A glutamate on one helix of the target, a MarR family DNA-binding transcriptional regulator, stood out in the binding site: arginine, leucine and tyrosine side chains from a 63-residue helical minibinder all converged on it.

Target sequence: MNAQRSVELTHDELVRETLLALRSLTDSLDRMHGVLKDAMGMNGTDLAALRMMVIREERGESVSPHDVARHLHISTASTTKLLDRLTTAGFVERHLHPHDRRARVVVLTKSLRQTFGQHFGTRMSPIREVVEQYDDRELGIIERFLSELSERIEGVE

Starting binder sequence: DDDDEEELYFRYFLLTVLAKRSEELRNDPRVRRRFEEYERRTSPRRRREAEIDAALFLVFFPP

Folding the sequences together gives this model.
Amino acid sequence: MNAQRSVELTHDELVRETLLALRSLTDSLDRMHGVLKDAMGMNGTDLAALRMMVIREERGESVSPHDVARHLHISTASTTKLLDRLTTAGFVERHLHPHDRRARVVVLTKSLRQTFGQHFGTRMSPIREVVEQYDDRELGIIERFLSELSERIEGVE
Amino acid sequence: DDDDEEELYFRYFLLTVLAKRSEELRNDPRVRRRFEEYERRTSPRRRREAEIDAALFLVFFPP
């Protein structure tokens, strides 16, 4: 660790510090992903279900439990458990289907928005401020570095 | 009013995320019409915030 020479790093030191910063950022992103999922009480399958429901809602389409099961490629039993979990969390409601009394329509609630705002939104403001501190030239260089590195990594897979 | 503004922000944010992840949604006229409606009704400041927050969402929740 080169904690003493924060102002005047050699080129080799800057290269190493940049790569170590990238690793540190990756670790921080993984932790934040877990923190957000835990805070909102949702696993990856829950998020996939909610995403599908948002898409259907914006298309003006209703969502049934069968639609959820089909989209996620999971059993009826697993779908019921998922919907029960999301209902208990207050993120969805289930209503009687208007044309098939054996079926339910699943809808998103305002509580989902409030929970998302409470946990995701509040954490994003300080992160957004960091990104906004950089000027256009600096952001252009950073974006190019990240994009070129990503493309090269994908090219050597 | 304030609740309505936050709902518009949330909807615009979600559609921004979804459009980045799905070419099918970007090209769906029903979704595009709703996206444009939310865009018009959301203040310029909140739109910018939603767009940045959508990018951050994609960083924290990869496909």
């Amino acid at each position: 660790m080169n904690a003493q020479r924060s102002v005047e790093l050699t080129h080799d030191e800057l290269v190493r510090e940049t790569l170590l910063a990238l690793r540190s950022l990756t670790d921080s992103l993984d932790r934040m992903h877990g923190v957000l999922k835990d805070a909102m009480g949702m696993n990856g399958t829950d998020l996939a279900a909610l995403r599908m429901m948002v898409i259907r809602e914006e298309r003006g389409e209703s969502v049934s439990p069968h639609d959820v099961a089909r989209h996620l490629h999971i059993s009826t039993a697993s779908t019921t458990k998922l919907l029960d979990r999301l209902t208990t969390a207050g993120f969805v409601e289930r209503h009687l289907h208007p044309h098939d009394r054996r079926a339910r329509v699943v809808v998103l609630t305002k509580s989902l928005r409030q929970t998302f705002g409470q946990h995701f939104g509040t954490r994003m403001s300080p992160i957004r401020e960091v990104v906004e501190q950089y000027d256009d030239r600096e952001l252009g260089i950073i974006e190019r570095f990240l994009s070129e590195l990503s493309e090269r990594i994908e090219g050597v897979e | 009013d304030d609740d309505d503004e936050e709902e518009l922000y949330f909807r615009y944010f979600l559609l921004t995320v979804l459009a980045k992840r799905s070419e099918e949604l970007r090209n769906d006229p029903r979704v595009r019409r709703r996206f444009e409606e939310y865009e018009r009704r959301t203040s310029p400041r909140r739109r910018r915030e939603a767009e940045i927050d959508a990018a951050l969402f994609l960083v924290f929740f990869p496909p």

All structures and outcomes described here came from computed models of the complex, and none was measured.

That glutamate was the target's E58, which lay with its neighbors R51, I55 and R59 against the binder's first three helices. Binder helix 1 also reached the target's K110, R113, F116 and F120. Helix 4 and the loop after it covered a largely hydrophobic surface including target L29, M32, L36 and M124.

## Round 1: position 60

Replacing F with L at position 60, in binder helix 4, increased predicted affinity. The phenylalanine had lain against target L29, M32, L36, M124 and I127. Leucine kept L29, M32 and M124, along with the backbone hydrogen bond to target H33, while binder F61 lost its contact with target L47.

The smaller side chain may have fitted this hydrophobic surface more comfortably, although the contacts alone did not explain the gain. The L60 design became the current lead.

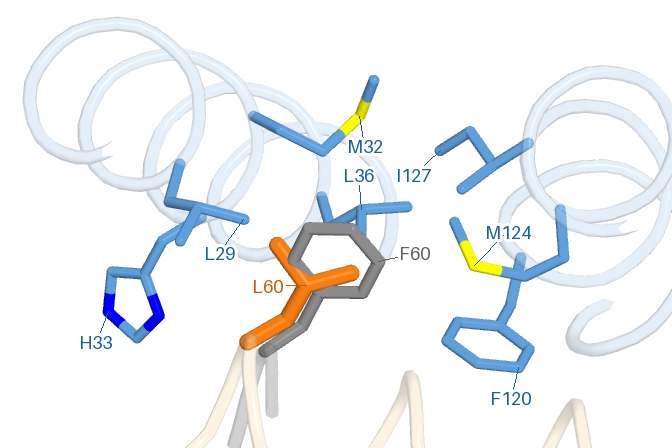
F to L at position 60, with the old side chain in gray, the new one in orange and target residues including L29, M32, H33 and M124 in blue. Each close-up shows one of several predicted models, with close polar atoms joined by dashes; the text follows the consensus of the predictions, so the two can differ.

## Round 2: position 10

With F to W at position 10, in helix 1, the design ranked about level with the current lead. Both rings touched target R113 and F116. Tryptophan gave up target L112 and reached G117, F120 and G121, but binder D3 lost its salt bridge to target R113, and binder R11 came against that like-charged residue. These shifts may have cancelled the benefit of wider coverage. F10 stayed.

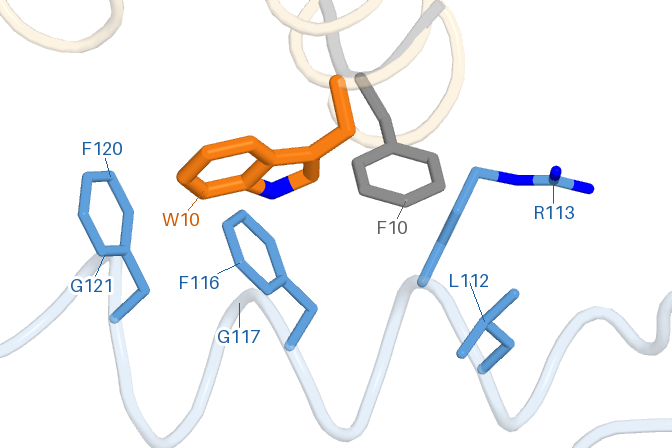
F to W at position 10, beside target L112, R113, F116 and F120.

## Round 3: positions 7, 27 and 34

The combination of E to D at position 7, N to R at position 27 and R to E at position 34 underperformed in silico. Binder D7 kept the salt bridge to target R113 but no longer nestled against it, and position 27 had no steady contact in either form.

In helix 3, E34 put a negative charge beside target E58 where R34 had formed a salt bridge, and binder L15 also lost touch with E58. Repulsion was the likeliest cause, though no replacement was tested alone. All were dropped.

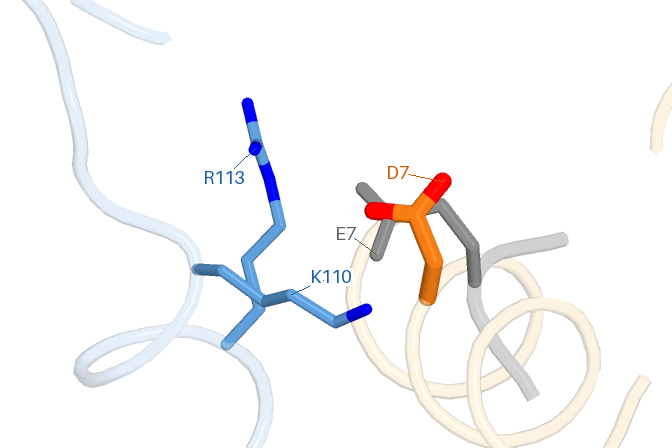
E to D at position 7, with target K110 and R113.

## Round 4: position 31

V to I at position 31, in helix 3, made the design more likely to bind, by the model. Valine had only grazed target R59, whereas isoleucine rested against both E58 and R59. Charged side chains have hydrocarbon stems, and the extra carbon probably let the binder reach them without disturbing their charged ends. I31 joined L60 in the current lead.

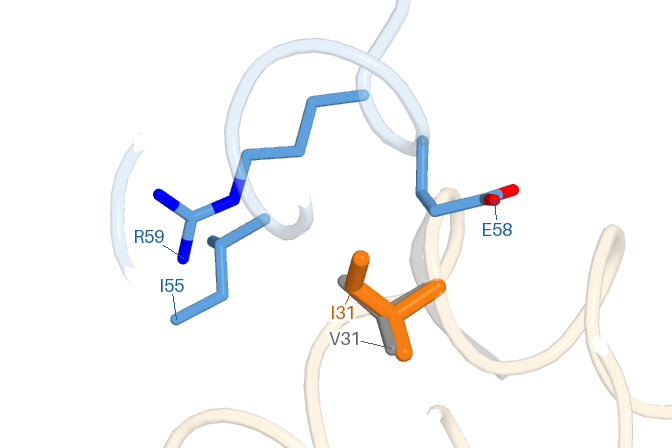
V to I at position 31, near target I55, E58 and R59.

## Round 5: position 53

Predicted affinity was about the same after D to Y at position 53, in helix 4. The aspartate's salt bridge to target R128 gave way to tyrosine contacts with F120, M124 and R128. Nearby, binder E49, I52 and L56 lost packing against target R128, E132 and I127, respectively. The trade appeared to be an even one, and the current lead kept D53.

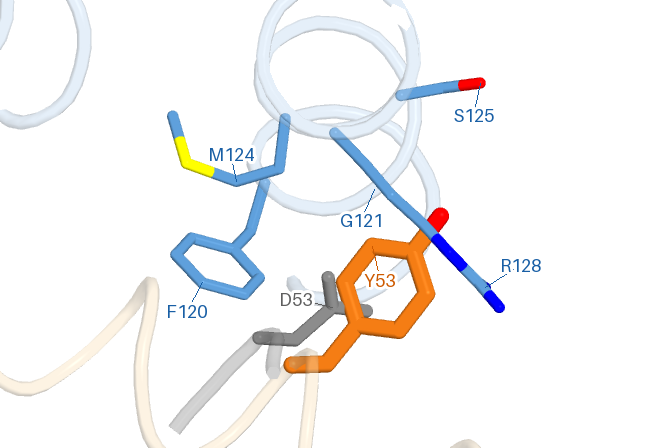
D to Y at position 53, with target F120, M124 and R128.

## Round 6: position 30

R to I at position 30, in helix 3, left the ranking essentially unchanged. Arginine had formed a salt bridge with target E61 while leaning on the like-charged R59. Isoleucine still touched R59, but removed the attraction and the repulsion together, which plausibly balanced out. R30 was retained.

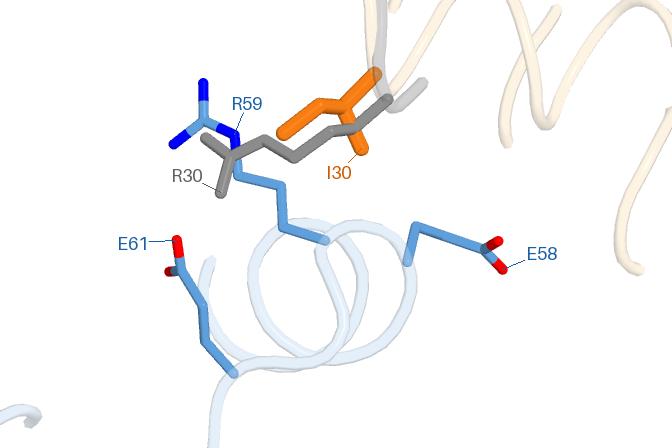
R to I at position 30, beside target E58, R59 and E61.

## Round 7: position 24

The design with E to D at position 24, in helix 2, performed on a par with the current lead in silico. Glutamate had been only at the edge of contact with target R59, and the shorter aspartate had no steady partner. With the charge preserved, there was apparently little to lose. E24 remained.

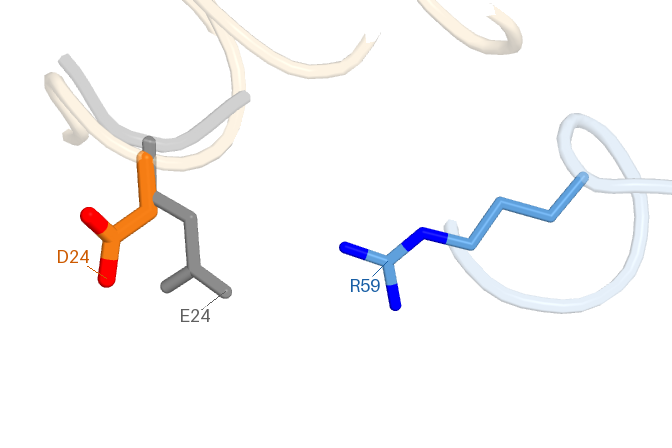
E to D at position 24, with target R59.

## Round 8: position 57

F to M at position 57, in helix 4, made no clear difference to predicted affinity. The ring had spanned target F116 and F120, while methionine reached only F120. Elsewhere, binder R34 gained packing against target E58. A flexible hydrophobic chain seemed an adequate substitute here, but it offered no advantage and F57 stayed.

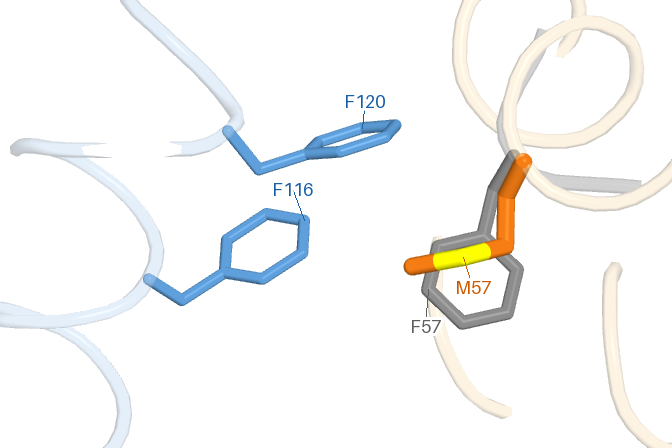
F to M at position 57, next to target F116 and F120.

## Round 9: position 11

After R to H at position 11, in helix 1, predicted affinity decreased sharply. Arginine had formed salt bridges with target E57 and E58, whereas histidine managed only a hydrogen bond to E58. Binder D3 and E6 also lost their contacts with target R113.

Histidine is shorter and mostly uncharged at neutral pH, so it was probably a poor partner for these adjacent acids. The current lead kept R11.

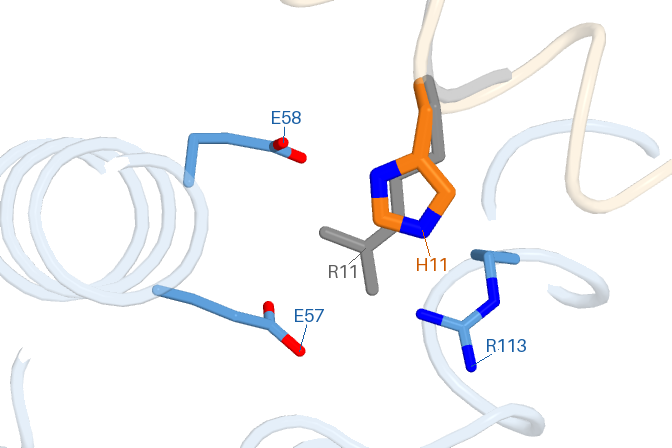
R to H at position 11, with target E57, E58 and R113.

## Round 10: position 14

L to E at position 14, in helix 1, ranked lower than the current lead. Glutamate kept the leucine's contact with target V54 and gained a salt bridge to R113, but it also sat close to the target's negative E58. Binder D3 and E49 lost their salt bridges to target R113 and R128, respectively.

The new ion pair seemingly could not pay for the repulsion and the pairs lost elsewhere. L14 was kept.

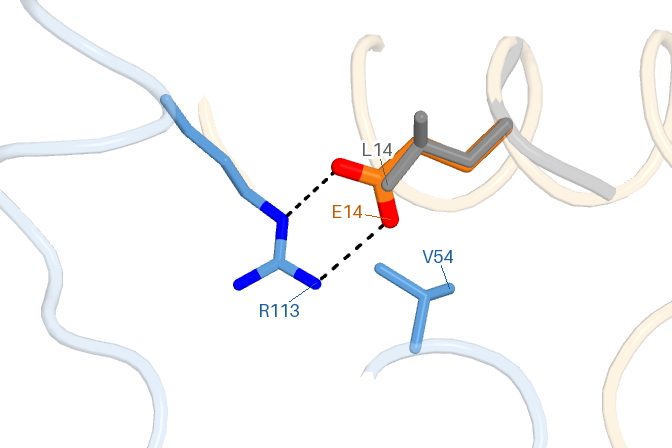
L to E at position 14, beside target V54 and R113.

## Round 11: positions 38, 53 and 59

Together, Y to K at position 38, D to Y at position 53 and V to I at position 59 made the design far less likely to bind, by the model. In helix 3, lysine exchanged the tyrosine's hydrogen bond and packing with target E58 for a salt bridge, while binder R34 lost its own bridge to E58. Binder Y53 again met target F120, M124 and R128, and I59 touched target L29 as valine had.

Since Y53 alone had been neutral, suspicion fell mainly on K38, although I59 or the combination could have contributed. The set was discarded.

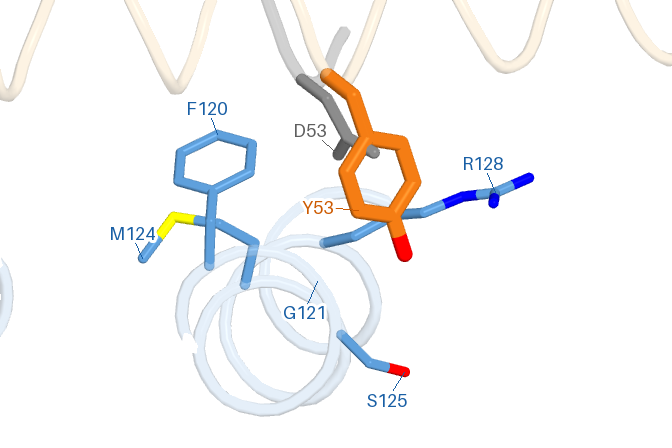
D to Y at position 53, near target F120, G121, M124 and R128.

## Round 12: position 11

R to K at position 11 decreased predicted affinity. Lysine preserved the salt bridges to target E57 and E58, so the contacts did not account for the drop. The loss was milder than with histidine, suggesting that positive charge mattered and that arginine's broad guanidinium group, with its additional hydrogen bond donors, added something further. R11 again stayed.

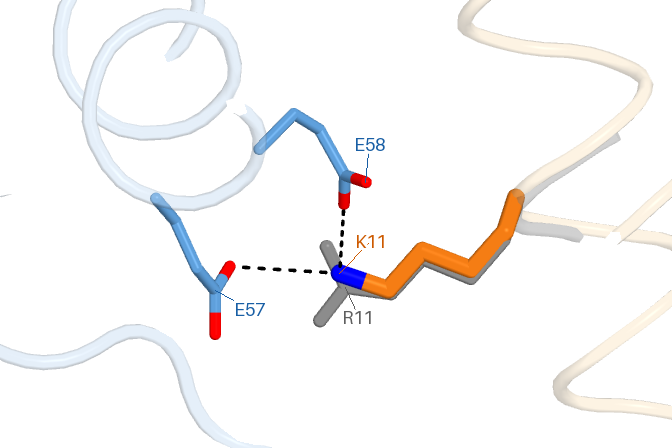
R to K at position 11, with target E57 and E58.

## Round 13: position 24

The variant carrying E to V at position 24 underperformed the current lead in silico. The glutamate's faint contact with target R59 disappeared, and binder R21 ended up near the like-charged target R51. Because aspartate had been tolerated without a steady contact, the cost may have come from losing longer-range attraction to R59. Valine was not adopted.

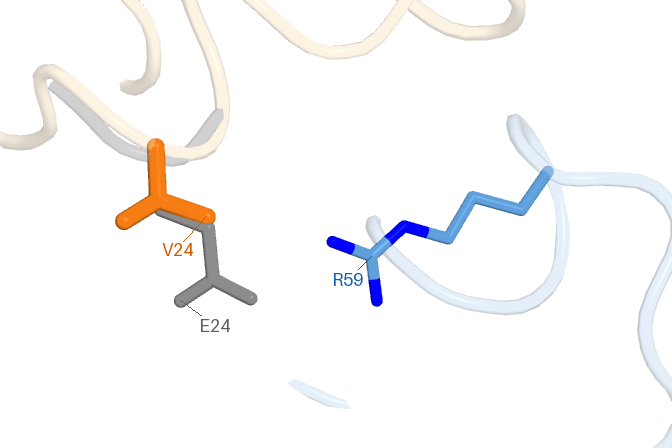
E to V at position 24, near target R59.

## Round 14: position 24

E to M at position 24 also ranked lower. Methionine, like valine, found no steady partner on the target. Unlike valine, it suits helices well, so poor helix formation was unlikely to explain both results. The simplest reading of all the variants here was that a negative charge helped in the vicinity of target R59. E24 was retained.

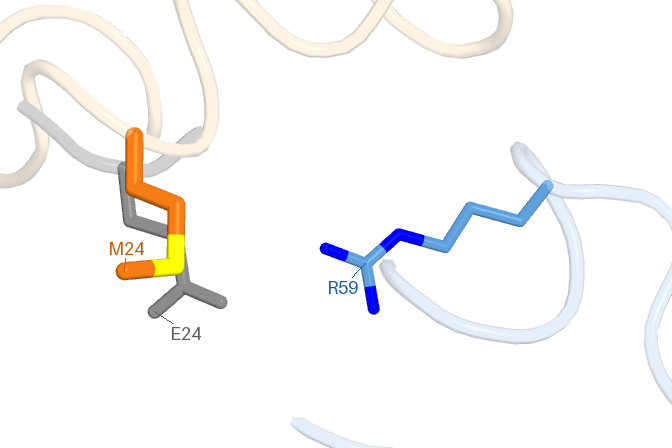
E to M at position 24, shown with target R59.

## Round 15: position 61

Following F to M at position 61, in the loop after helix 4, the design was about as likely to bind, by the model. Methionine kept the contacts with target H33 and L36, and binder L60 gained one with L36. This patch appeared to accept a sizeable hydrophobic side chain with or without a ring. F61 stayed in the current lead.

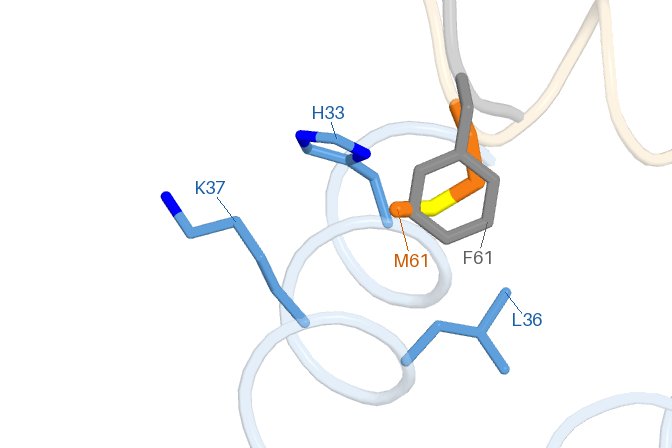
F to M at position 61, beside target H33, L36 and K37.

## Round 16: positions 4, 21 and 53

Combining D to E at position 4, R to E at position 21 and D to Y at position 53 increased predicted affinity. Position 4 had no steady target contact before or after. In helix 1, R21 had also lacked a partner, but E21 formed a salt bridge with target R51. Binder Y53 made the same trade as in round 5, and binder F61 regained target L47.

The charge reversal facing R51 was an appealing explanation, given that Y53 alone had been neutral, but it was never isolated. All three replacements entered the current lead.

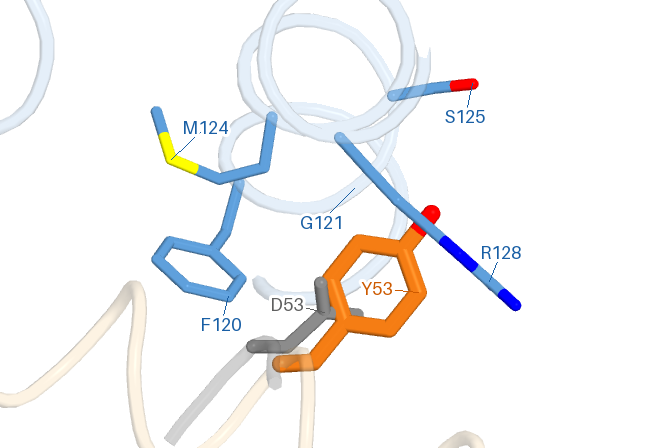
D to Y at position 53, among target F120, M124, S125 and R128.

## Round 17: positions 6, 18 and 53

A design with E to L at position 6, L to A at position 18 and Y to M at position 53 ranked lower than the current lead. Binder L6 made fuller contact with target R113 than glutamate had, and M53 kept target F120 and M124 while exchanging R128 for G121. Binder L18 had lain against target R51 and I55, but alanine only brushed I55.

Binder F57 and F61 picked up contacts with target R51, yet these did not rescue the design. Lost bulk at position 18 was a plausible, unproven cause. None of the replacements was kept.

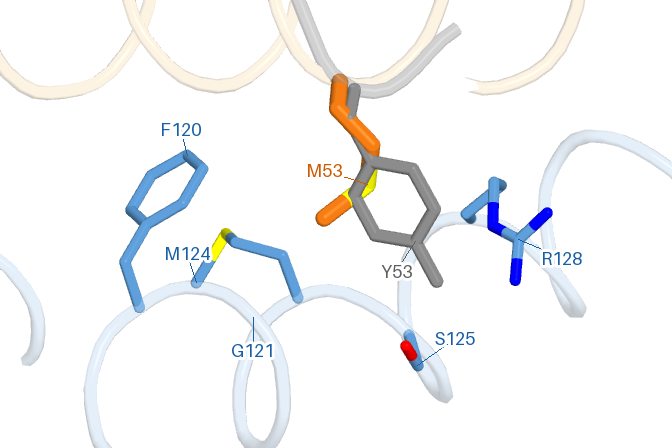
Y to M at position 53, with target F120, G121, M124 and R128.

## Round 18: position 38

On its own, Y to K at position 38 decreased predicted affinity. Lysine again formed a salt bridge with target E58 in place of the tyrosine's hydrogen bond and packing. With binder R11 and R34 already paired to that glutamate, another positive charge was probably worth less than the ring and its hydroxyl. This supported K38 as part of the loss in round 11, and Y38 stayed.

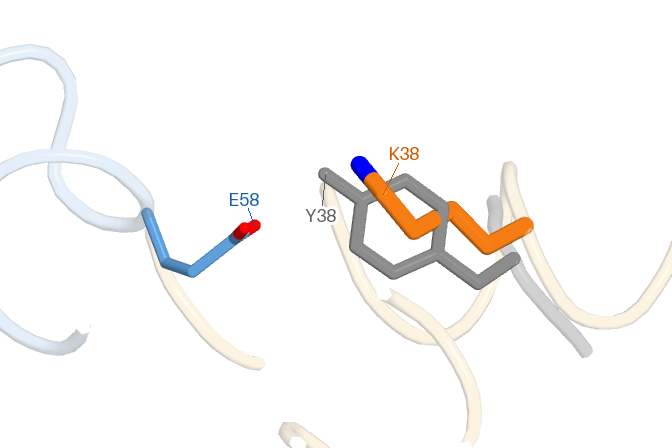
Y to K at position 38, next to target E58.

## Round 19: positions 3, 10 and 21

D to A at position 3, F to E at position 10 and E to D at position 21, all in helix 1, together underperformed in silico by a wide margin. Alanine lost the salt bridges to target K110 and R113. Binder E10 still touched R113 but left target F116, and D21 no longer reached target R51. In addition, binder F13 lost target F120, and binder L18 and L25 lost target I55.

Ion pairs and hydrophobic contacts were lost together, so no single replacement could be blamed. The current lead stood.

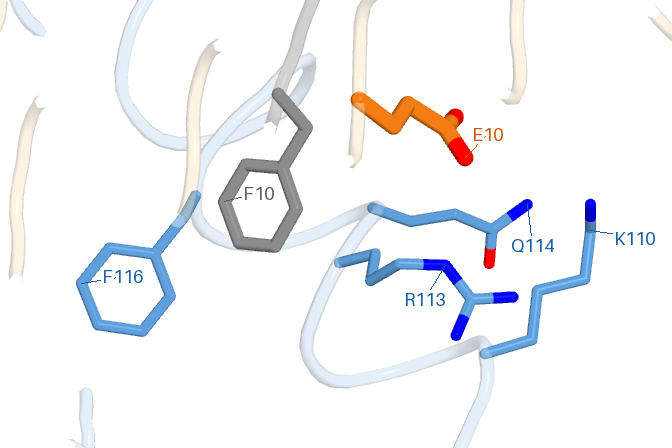
F to E at position 10, with target K110, R113, Q114 and F116.

## The resulting design

The best design overall came from round 16 and ranked far higher than the start, with a confidently predicted interface. It carried D to E at position 4, R to E at position 21, V to I at position 31, D to Y at position 53 and F to L at position 60.

Final binder sequence: DDDEEEELYFRYFLLTVLAKESEELRNDPRIRRRFEEYERRTSPRRRREAEIYAALFLVLFPP

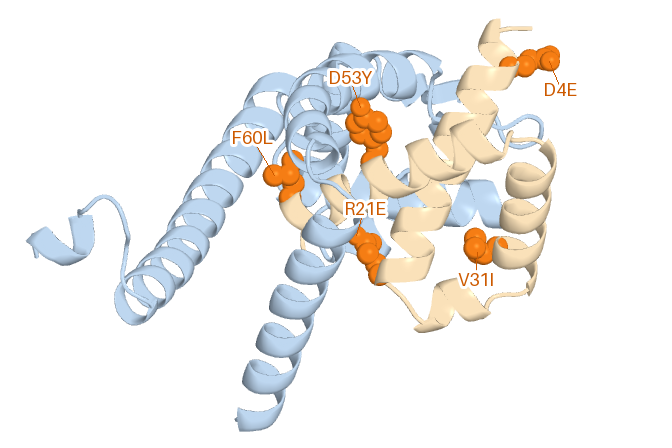
The whole final complex, with the target in pale blue, the binder in pale orange and the side chains that differ from the start as orange spheres.

Around target E57, E58 and R59, the predictions favored arginine at binder position 11, tyrosine at 38 and isoleucine at 31. They also favored an acid at 24, near target R59. With less certainty, because the evidence came from combined replacements, they favored arginine at 34 facing target E58, glutamate at 21 facing target R51 and an acid at 3 facing target K110 and R113.

The modelled hydrophobic contacts relied on an aromatic ring at binder position 10 and leucines at 14, 18 and 60, with 10 and 18 losing that character only in combined replacements. Methionine could stand in for phenylalanine at 57 or 61, and positions 30 and 53 accepted either a salt bridge or nonpolar contact. The changes to avoid, by the model, were placing acids near target E58, substituting lysine for binder R11 or Y38, removing the charge at position 11 or 24 and, probably, stripping hydrophobic bulk from helix 1.